# Refining a Minibinder Against an EthD Domain

The target is an EthD domain-containing protein from Alphaproteobacteria. Its binding site is a helical stretch flanked by loops, offering nonpolar patches, exposed backbone groups and several acidic side chains. The binder is a 90-residue miniprotein that meets this surface with two helices.

Target sequence: MIKVTILYPNTPGSKFDFDYYLSVHMPLSIARLGAAMTSITVERVVDPGAPWPSPQYTAICSFICESRAAYEAAFFPHMAELQADIPNYTDTEQVVLVSEIAIDHCTPATPADWTIAHA

Starting binder sequence: HHHHSNKHLGKAGRRALALKELIEAQQRSLRQVRNFERVLLFQIKYILNNKDLSAKEKLREIEELKKHEKSFLKKIIKRQLREIEEFLKQ

Predicted complex (target, then binder):
Amino acid sequence: MIKVTILYPNTPGSKFDFDYYLSVHMPLSIARLGAAMTSITVERVVDPGAPWPSPQYTAICSFICESRAAYEAAFFPHMAELQADIPNYTDTEQVVLVSEIAIDHCTPATPADWTIAHA
Amino acid sequence: HHHHSNKHLGKAGRRALALKELIEAQQRSLRQVRNFERVLLFQIKYILNNKDLSAKEKLREIEELKKHEKSFLKKIIKRQLREIEEFLKQ
Repeated sequence: MIKVTILYPNTPGSKFDFDYYLSVHMPLSIARLGAAMTSITVERVVDPGAPWPSPQYTAICSFICESRAAYEAAFFPHMAELQADIPNYTDTEQVVLVSEIAIDHCTPATPADWTIAHA
Repeated sequence: HHHHSNKHLGKAGRRALALKELIEAQQRSLRQVRNFERVLLFQIKYILNNKDLSAKEKLREIEELKKHEKSFLKKIIKRQLREIEEFLKQ
């Protein structure tokens, strides 16, 4: 399985319209990529507070595909349409990461998976 | 800890900063155009290499890509002109 992560830069003077992204761009993307995406997470990056500097990104989208081939088959037919919508919500260039998932562990999953306190 | 304050600038200083910011915004738009051109060429190649499409179907899909290119460029030009108009209002 692979994860596609899209990062939108947060640079001085740049713009990102979260309302348009969430209400228009993401529904369009979901309609085009369809069942190829097994999960979708959209994150608004927040100020982490002292002592951390201002974040380098303002928005993050990630989703999981069964394989790179499944992702490419779903996305490549729609690249120009989806990319043409970008100026409606940002003047930045998205950073795209494609990762192979090495560990996908959810803890605690159930009491059966680890030491159980006496009942 | 590192703050950039523009409130101490005189009129000439505020105009110089505003011009710098306009040029930076225009440059961001030009980089988006470059990126879109790369995506467009890749998708044209993808369509042309698709063994499941007839020649007529390939042409139809590329015509749709050109519509998206036109829409994209219209948005970029509109944004660039709006940025210039805002600068000229100072």

All structures here are computed, and every verdict on binding is a prediction drawn from the modelled interface, not a measurement. Each design is made from, and compared with, the best so far, called the baseline.

## 1. Ile76Thr

Ile76, on the binder's second helix, rests against the target's Pro87. Checked in silico, Ile76Thr looks like a large downgrade. Threonine only grazes the proline, and new contacts elsewhere, including a salt bridge from binder Lys75 to target Asp85, do not compensate. The smaller, polar side chain probably covers the nonpolar ring poorly.

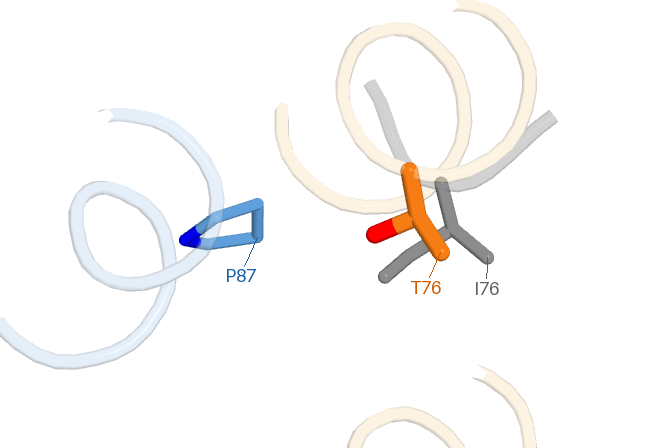
Ile76Thr beside target Pro87, with the old side chain in gray, the new in orange and target residues in blue. Each close-up shows one of several predicted models, with close polar atoms joined by dashes; the discussion ignores those that don't recur across predictions.

## 2. Lys75Tyr

Neighboring binder residue Lys75 hydrogen-bonds to the backbone of target Ala84 and lies against Pro87 and Asn88. With Lys75Tyr, binding drops sharply, per the model. Tyrosine keeps both packing partners but bonds to the Pro87 backbone instead. A flexible, positive side chain may suit the end of this target helix better than a rigid ring.

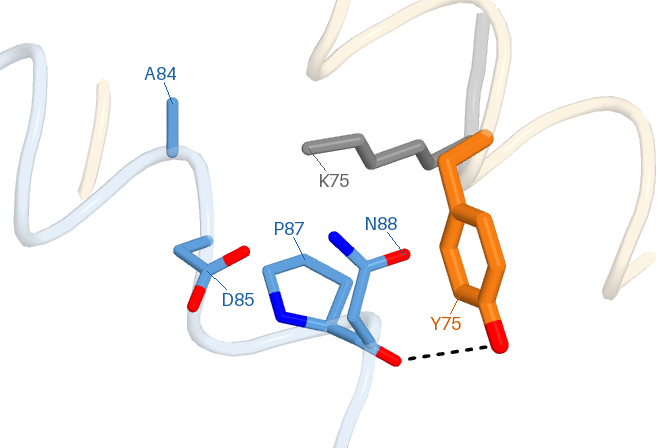
Lys75Tyr with target Ala84, Asp85, Pro87 and Asn88.

## 3. Asn35Gln

Asn35, on the binder's first helix, hydrogen-bonds to target Gln83. The predicted outcome of Asn35Gln is a more stable complex, and this design becomes the baseline. Glutamine lies against target Glu93, while binder Gln32 gains contact with target Thr92 and binder Gln43 bonds to the target's Met79 backbone. Longer reach could help, as could glutamine's greater preference for helices.

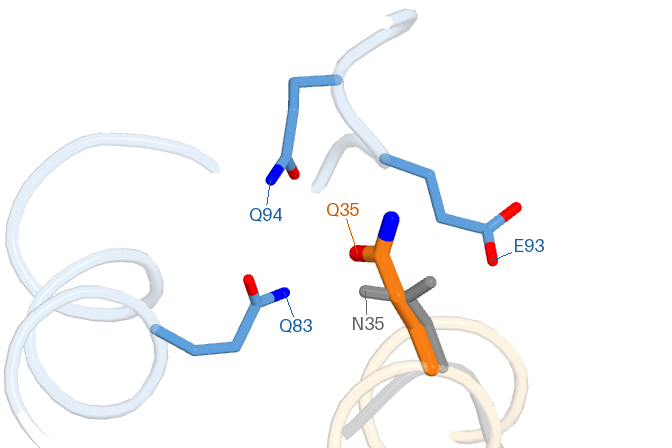
Asn35Gln with target Gln83, Glu93 and Gln94.

## 4. Gln35Ala

The next mutation trims the binder's new Gln35, which touches target Glu93, to alanine. Here predicted affinity is preserved, and the baseline keeps glutamine. Alanine still touches Glu93, which gains a salt bridge to binder Arg38 and loses contact with binder Arg31. Since alanine also favors helices, the earlier gain may owe more to removing asparagine than to glutamine's reach.

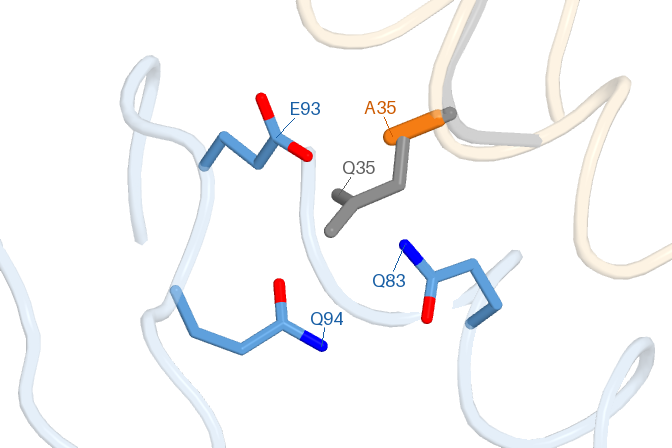
Gln35Ala with target Gln83, Glu93 and Gln94.

## 5. Arg38Lys

Arg38, on the binder's first helix, has no lasting target contact in the baseline. The Arg38Lys variant is predicted to be an equivalent binder and is not adopted. Lysine finds no steady partner either, so the swap preserves the charge and changes little else.

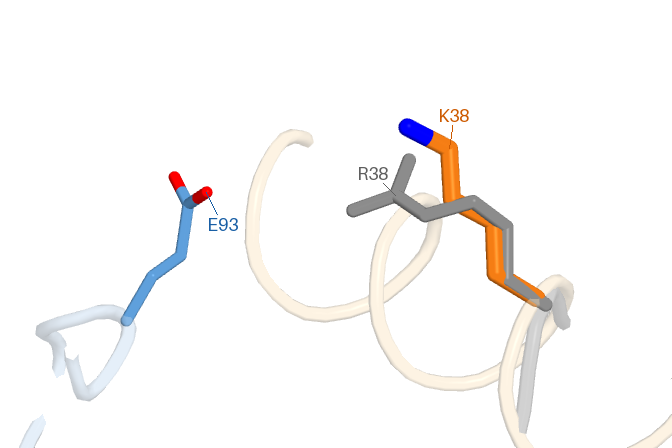
Arg38Lys near target Glu93.

## 6. His68Tyr

His68, on the binder's second helix, sits against target Ala80 and Glu81. In silico, His68Tyr looks like a wash, so histidine stays. Tyrosine covers the same residues, and binder Arg38 pairs with target Glu93. This patch apparently accepts a larger ring without rewarding this one.

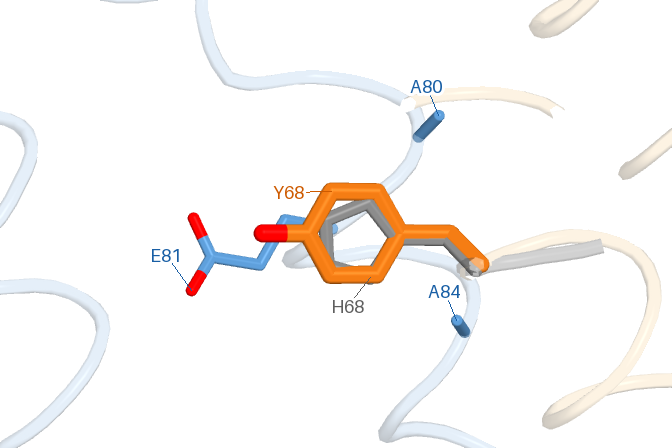
His68Tyr with target Ala80, Glu81 and Ala84.

## 7. Leu65Ala and His68Phe

Two mutations alter the binder's second helix, where Leu65 only brushes target Ala80 and His68 meets Ala80 and Glu81. Binding rises, per the model, and both enter the baseline.

Each new residue keeps its predecessor's contacts. Binder Gln43 loses backbone hydrogen bonds to target Phe76 and Met79, while binder Glu83 is no longer close to the like-charged target Asp91. A fully nonpolar ring may suit Ala80, and less repulsion may help, but neither mutation can be credited alone.

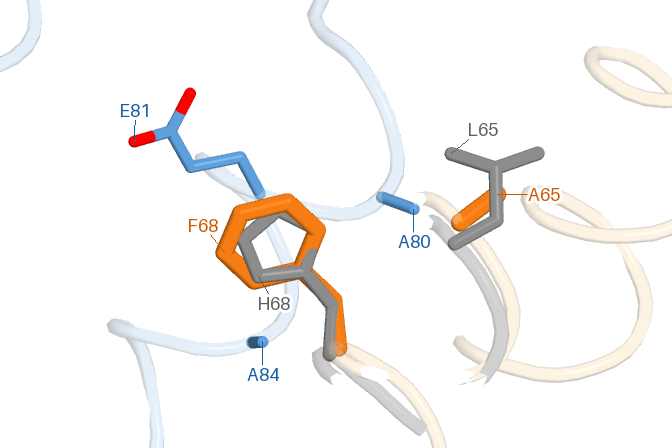
Leu65Ala and His68Phe with target Ala80, Glu81 and Ala84.

## 8. Arg28Glu

Arg28, on the binder's first helix, bridges two target loops. It hydrogen-bonds to the Pro12 and Gly13 backbones, touches Ser14 and forms a salt bridge with Asp91. Arg28Glu strongly destabilizes the modelled complex and is dropped. Glutamate manages only a hydrogen bond to the target's Glu93 backbone. It can neither donate to carbonyls nor pair with aspartate, which likely explains the loss.

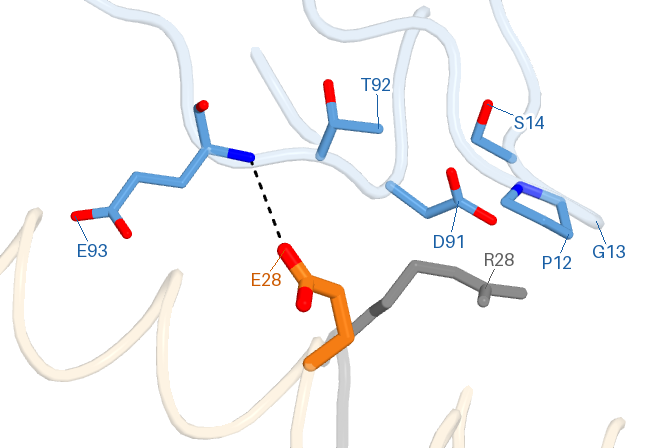
Arg28Glu with target Pro12, Gly13, Ser14, Asp91, Thr92 and Glu93.

## 9. Phe42Ile

Further along the binder's first helix, Phe42 lies against target Phe76 and Met79. Where Phe42Ile is made, expected affinity is about the same, and phenylalanine stays. Isoleucine reaches both partners, suggesting that this greasy patch does not require an aromatic ring.

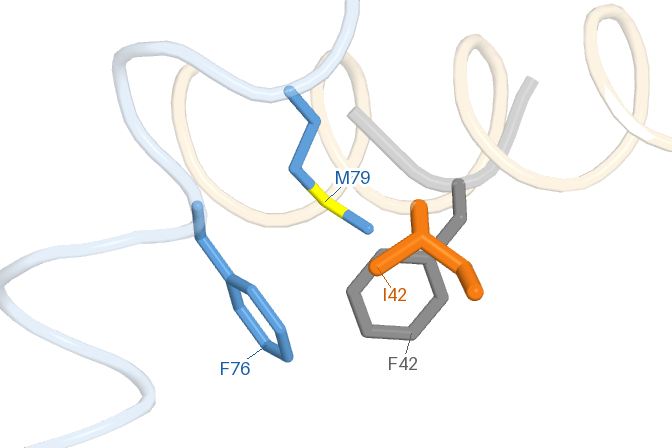
Phe42Ile with target Phe76 and Met79.

## 10. Leu40Gln and Tyr46Phe

On the same binder helix, Leu40 skims target Ala80, and Tyr46 rests on target Phe76 and Pro77. The double variant is predicted to be a weaker binder and is set aside. Both positions keep their contacts, but elsewhere binder Gln35 loses a hydrogen bond to target Gln83, and binder Glu83 again approaches target Asp91. Leucine may support the binder's fold, or the tyrosine hydroxyl may matter; the two cannot be separated here.

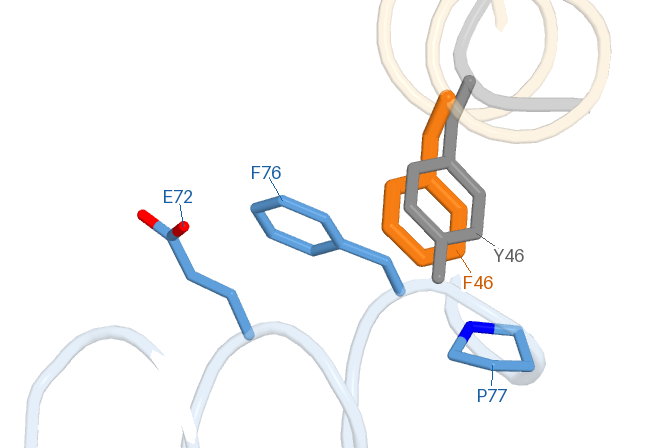
Tyr46Phe with target Glu72, Phe76 and Pro77.

## 11. Phe72Met

Phe72, on the binder's second helix, covers target Ala84 and Pro87. Checked computationally, Phe72Met looks like a downgrade. Methionine touches the same pair, and binder Glu83 comes near target Asp91. A broad, rigid ring probably fits this surface better than a flexible chain.

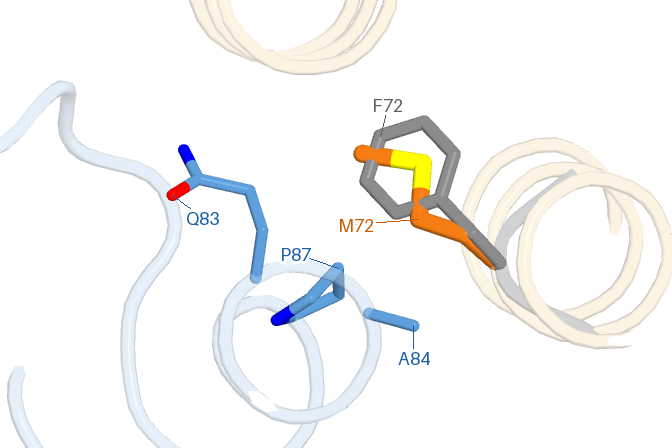
Phe72Met with target Gln83, Ala84 and Pro87.

## 12. Arg28Phe and Gln35Arg

Binder Arg28 holds the target's Pro12–Ser14 loop and Asp91. Binder Gln35, in the present baseline, touches target Glu93 and hydrogen-bonds to Gln83 and the Gln94 backbone. With both mutations, binding falls steeply in the model, and neither is kept.

Phenylalanine lies on target Asp91, Thr92 and Glu93 but abandons the other loop. Arg35 gains a salt bridge to Glu93 and loses the bond to Gln83, while binder Gln32 releases target Thr90 and Asp91. Design 8 makes the loss of Arg28 a plausible cause, though Arg35 may contribute.

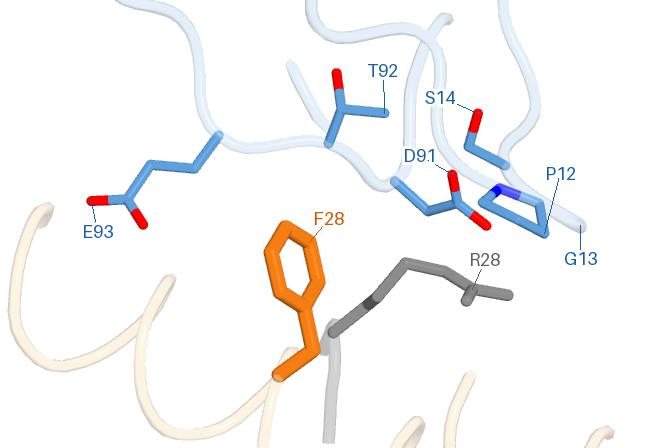
Arg28Phe with target Pro12, Gly13, Ser14, Asp91, Thr92 and Glu93.

## 13. Leu88Arg

Leu88, near the end of the binder's second helix, makes no persistent contact with the target. Leu88Arg is predicted to stabilize the complex and joins the baseline. Arginine has no steady target partner either, so the contacts do not explain the gain. An indirect effect on the helix or on overall charge is possible.

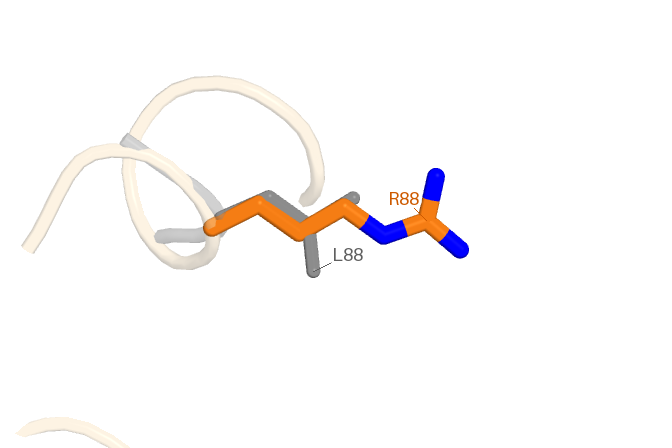
Leu88Arg, with no target residue close enough to be drawn.

## 14. Ala65Pro

Binder Ala65 makes only glancing contact with target Ala80. With Ala65Pro, computed affinity holds level, and alanine stays. Proline is equally peripheral, and binder Glu64 comes near the like-charged target Glu81. Proline usually disrupts helices, so this tolerance is no evidence that the fold would accept it in practice.

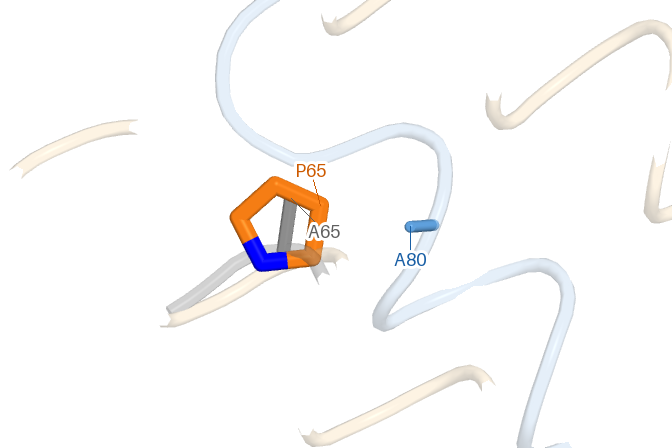
Ala65Pro beside target Ala80.

## 15. Arg31Ala

Arg31, on the binder's first helix, now both touches target Glu93 and forms a salt bridge with it. The Arg31Ala variant is an equivalent binder in the model and is not carried forward. Alanine keeps the contact without the charge pair, suggesting that this salt bridge contributes little.

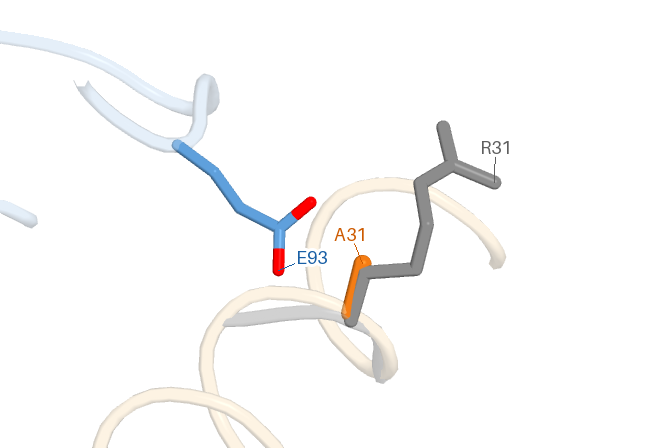
Arg31Ala beside target Glu93.

## 16. Arg28Glu

This mutation is now made in the baseline carrying Arg88, where binder Arg28 engages the target's Gly13 backbone, Ser14 and Asp91. In silico, it looks like a downgrade, though a smaller one than before. Glutamate only brushes target Asp91 and Thr92, and binder Arg31 loses its salt bridge. Since design 15 tolerates losing that bridge, the missing Arg28 contacts and reversed charge are the likelier causes.

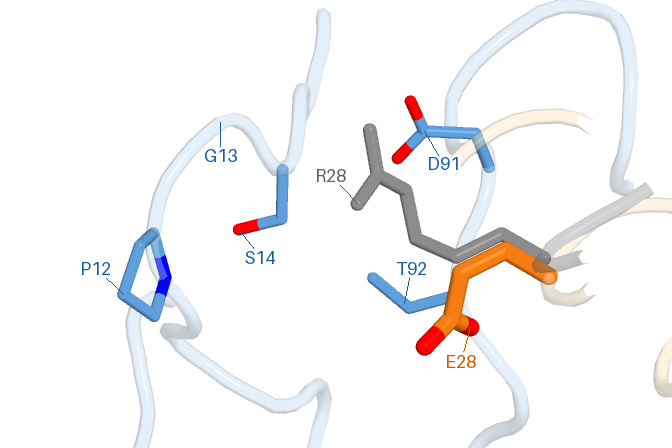
Arg28Glu with target Pro12, Gly13, Ser14, Asp91 and Thr92.

## What this target wants

Design 13 is the best overall. It carries Asn35Gln, Leu65Ala, His68Phe and Leu88Arg, has a confidently modelled interface, and is predicted to bind far better than the start.

Final binder sequence: HHHHSNKHLGKAGRRALALKELIEAQQRSLRQVRQFERVLLFQIKYILNNKDLSAKEKLREIEEAKKFEKSFLKKIIKRQLREIEEFRKQ

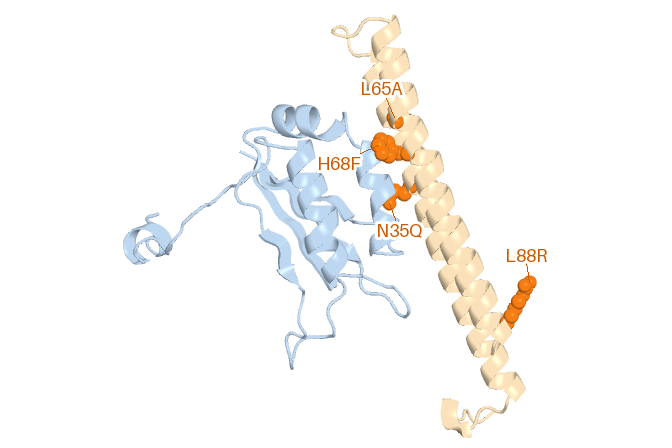
The final complex, with the target in pale blue, the binder in pale orange and side chains that differ from the start as orange spheres.

At the loops, the predictions favor arginine at binder position 28, pairing with target Asp91 and bonding to the backbone around Gly13. Binder Gln32 and Arg79 add hydrogen bonds to the target backbone around Thr90, though neither is varied here. Salt bridges to target Glu93 appear optional, and binder position 35 does better with glutamine or alanine than with asparagine.

Around target Ala84 and Pro87, the predictions favor an aromatic ring at binder position 72, a flexible positive donor at 75 and a substantial nonpolar side chain at 76. Binder Phe36, Val39, Phe68 and Tyr46 extend the packing along the target's helical stretch, and position 42 accepts either phenylalanine or isoleucine. Away from the interface, arginine is favored over leucine at 88.

The changes to avoid, by these predictions, are an acid at binder position 28, tyrosine at 75, threonine at 76 and methionine at 72, along with the pairs Leu40Gln with Tyr46Phe and Arg28Phe with Gln35Arg.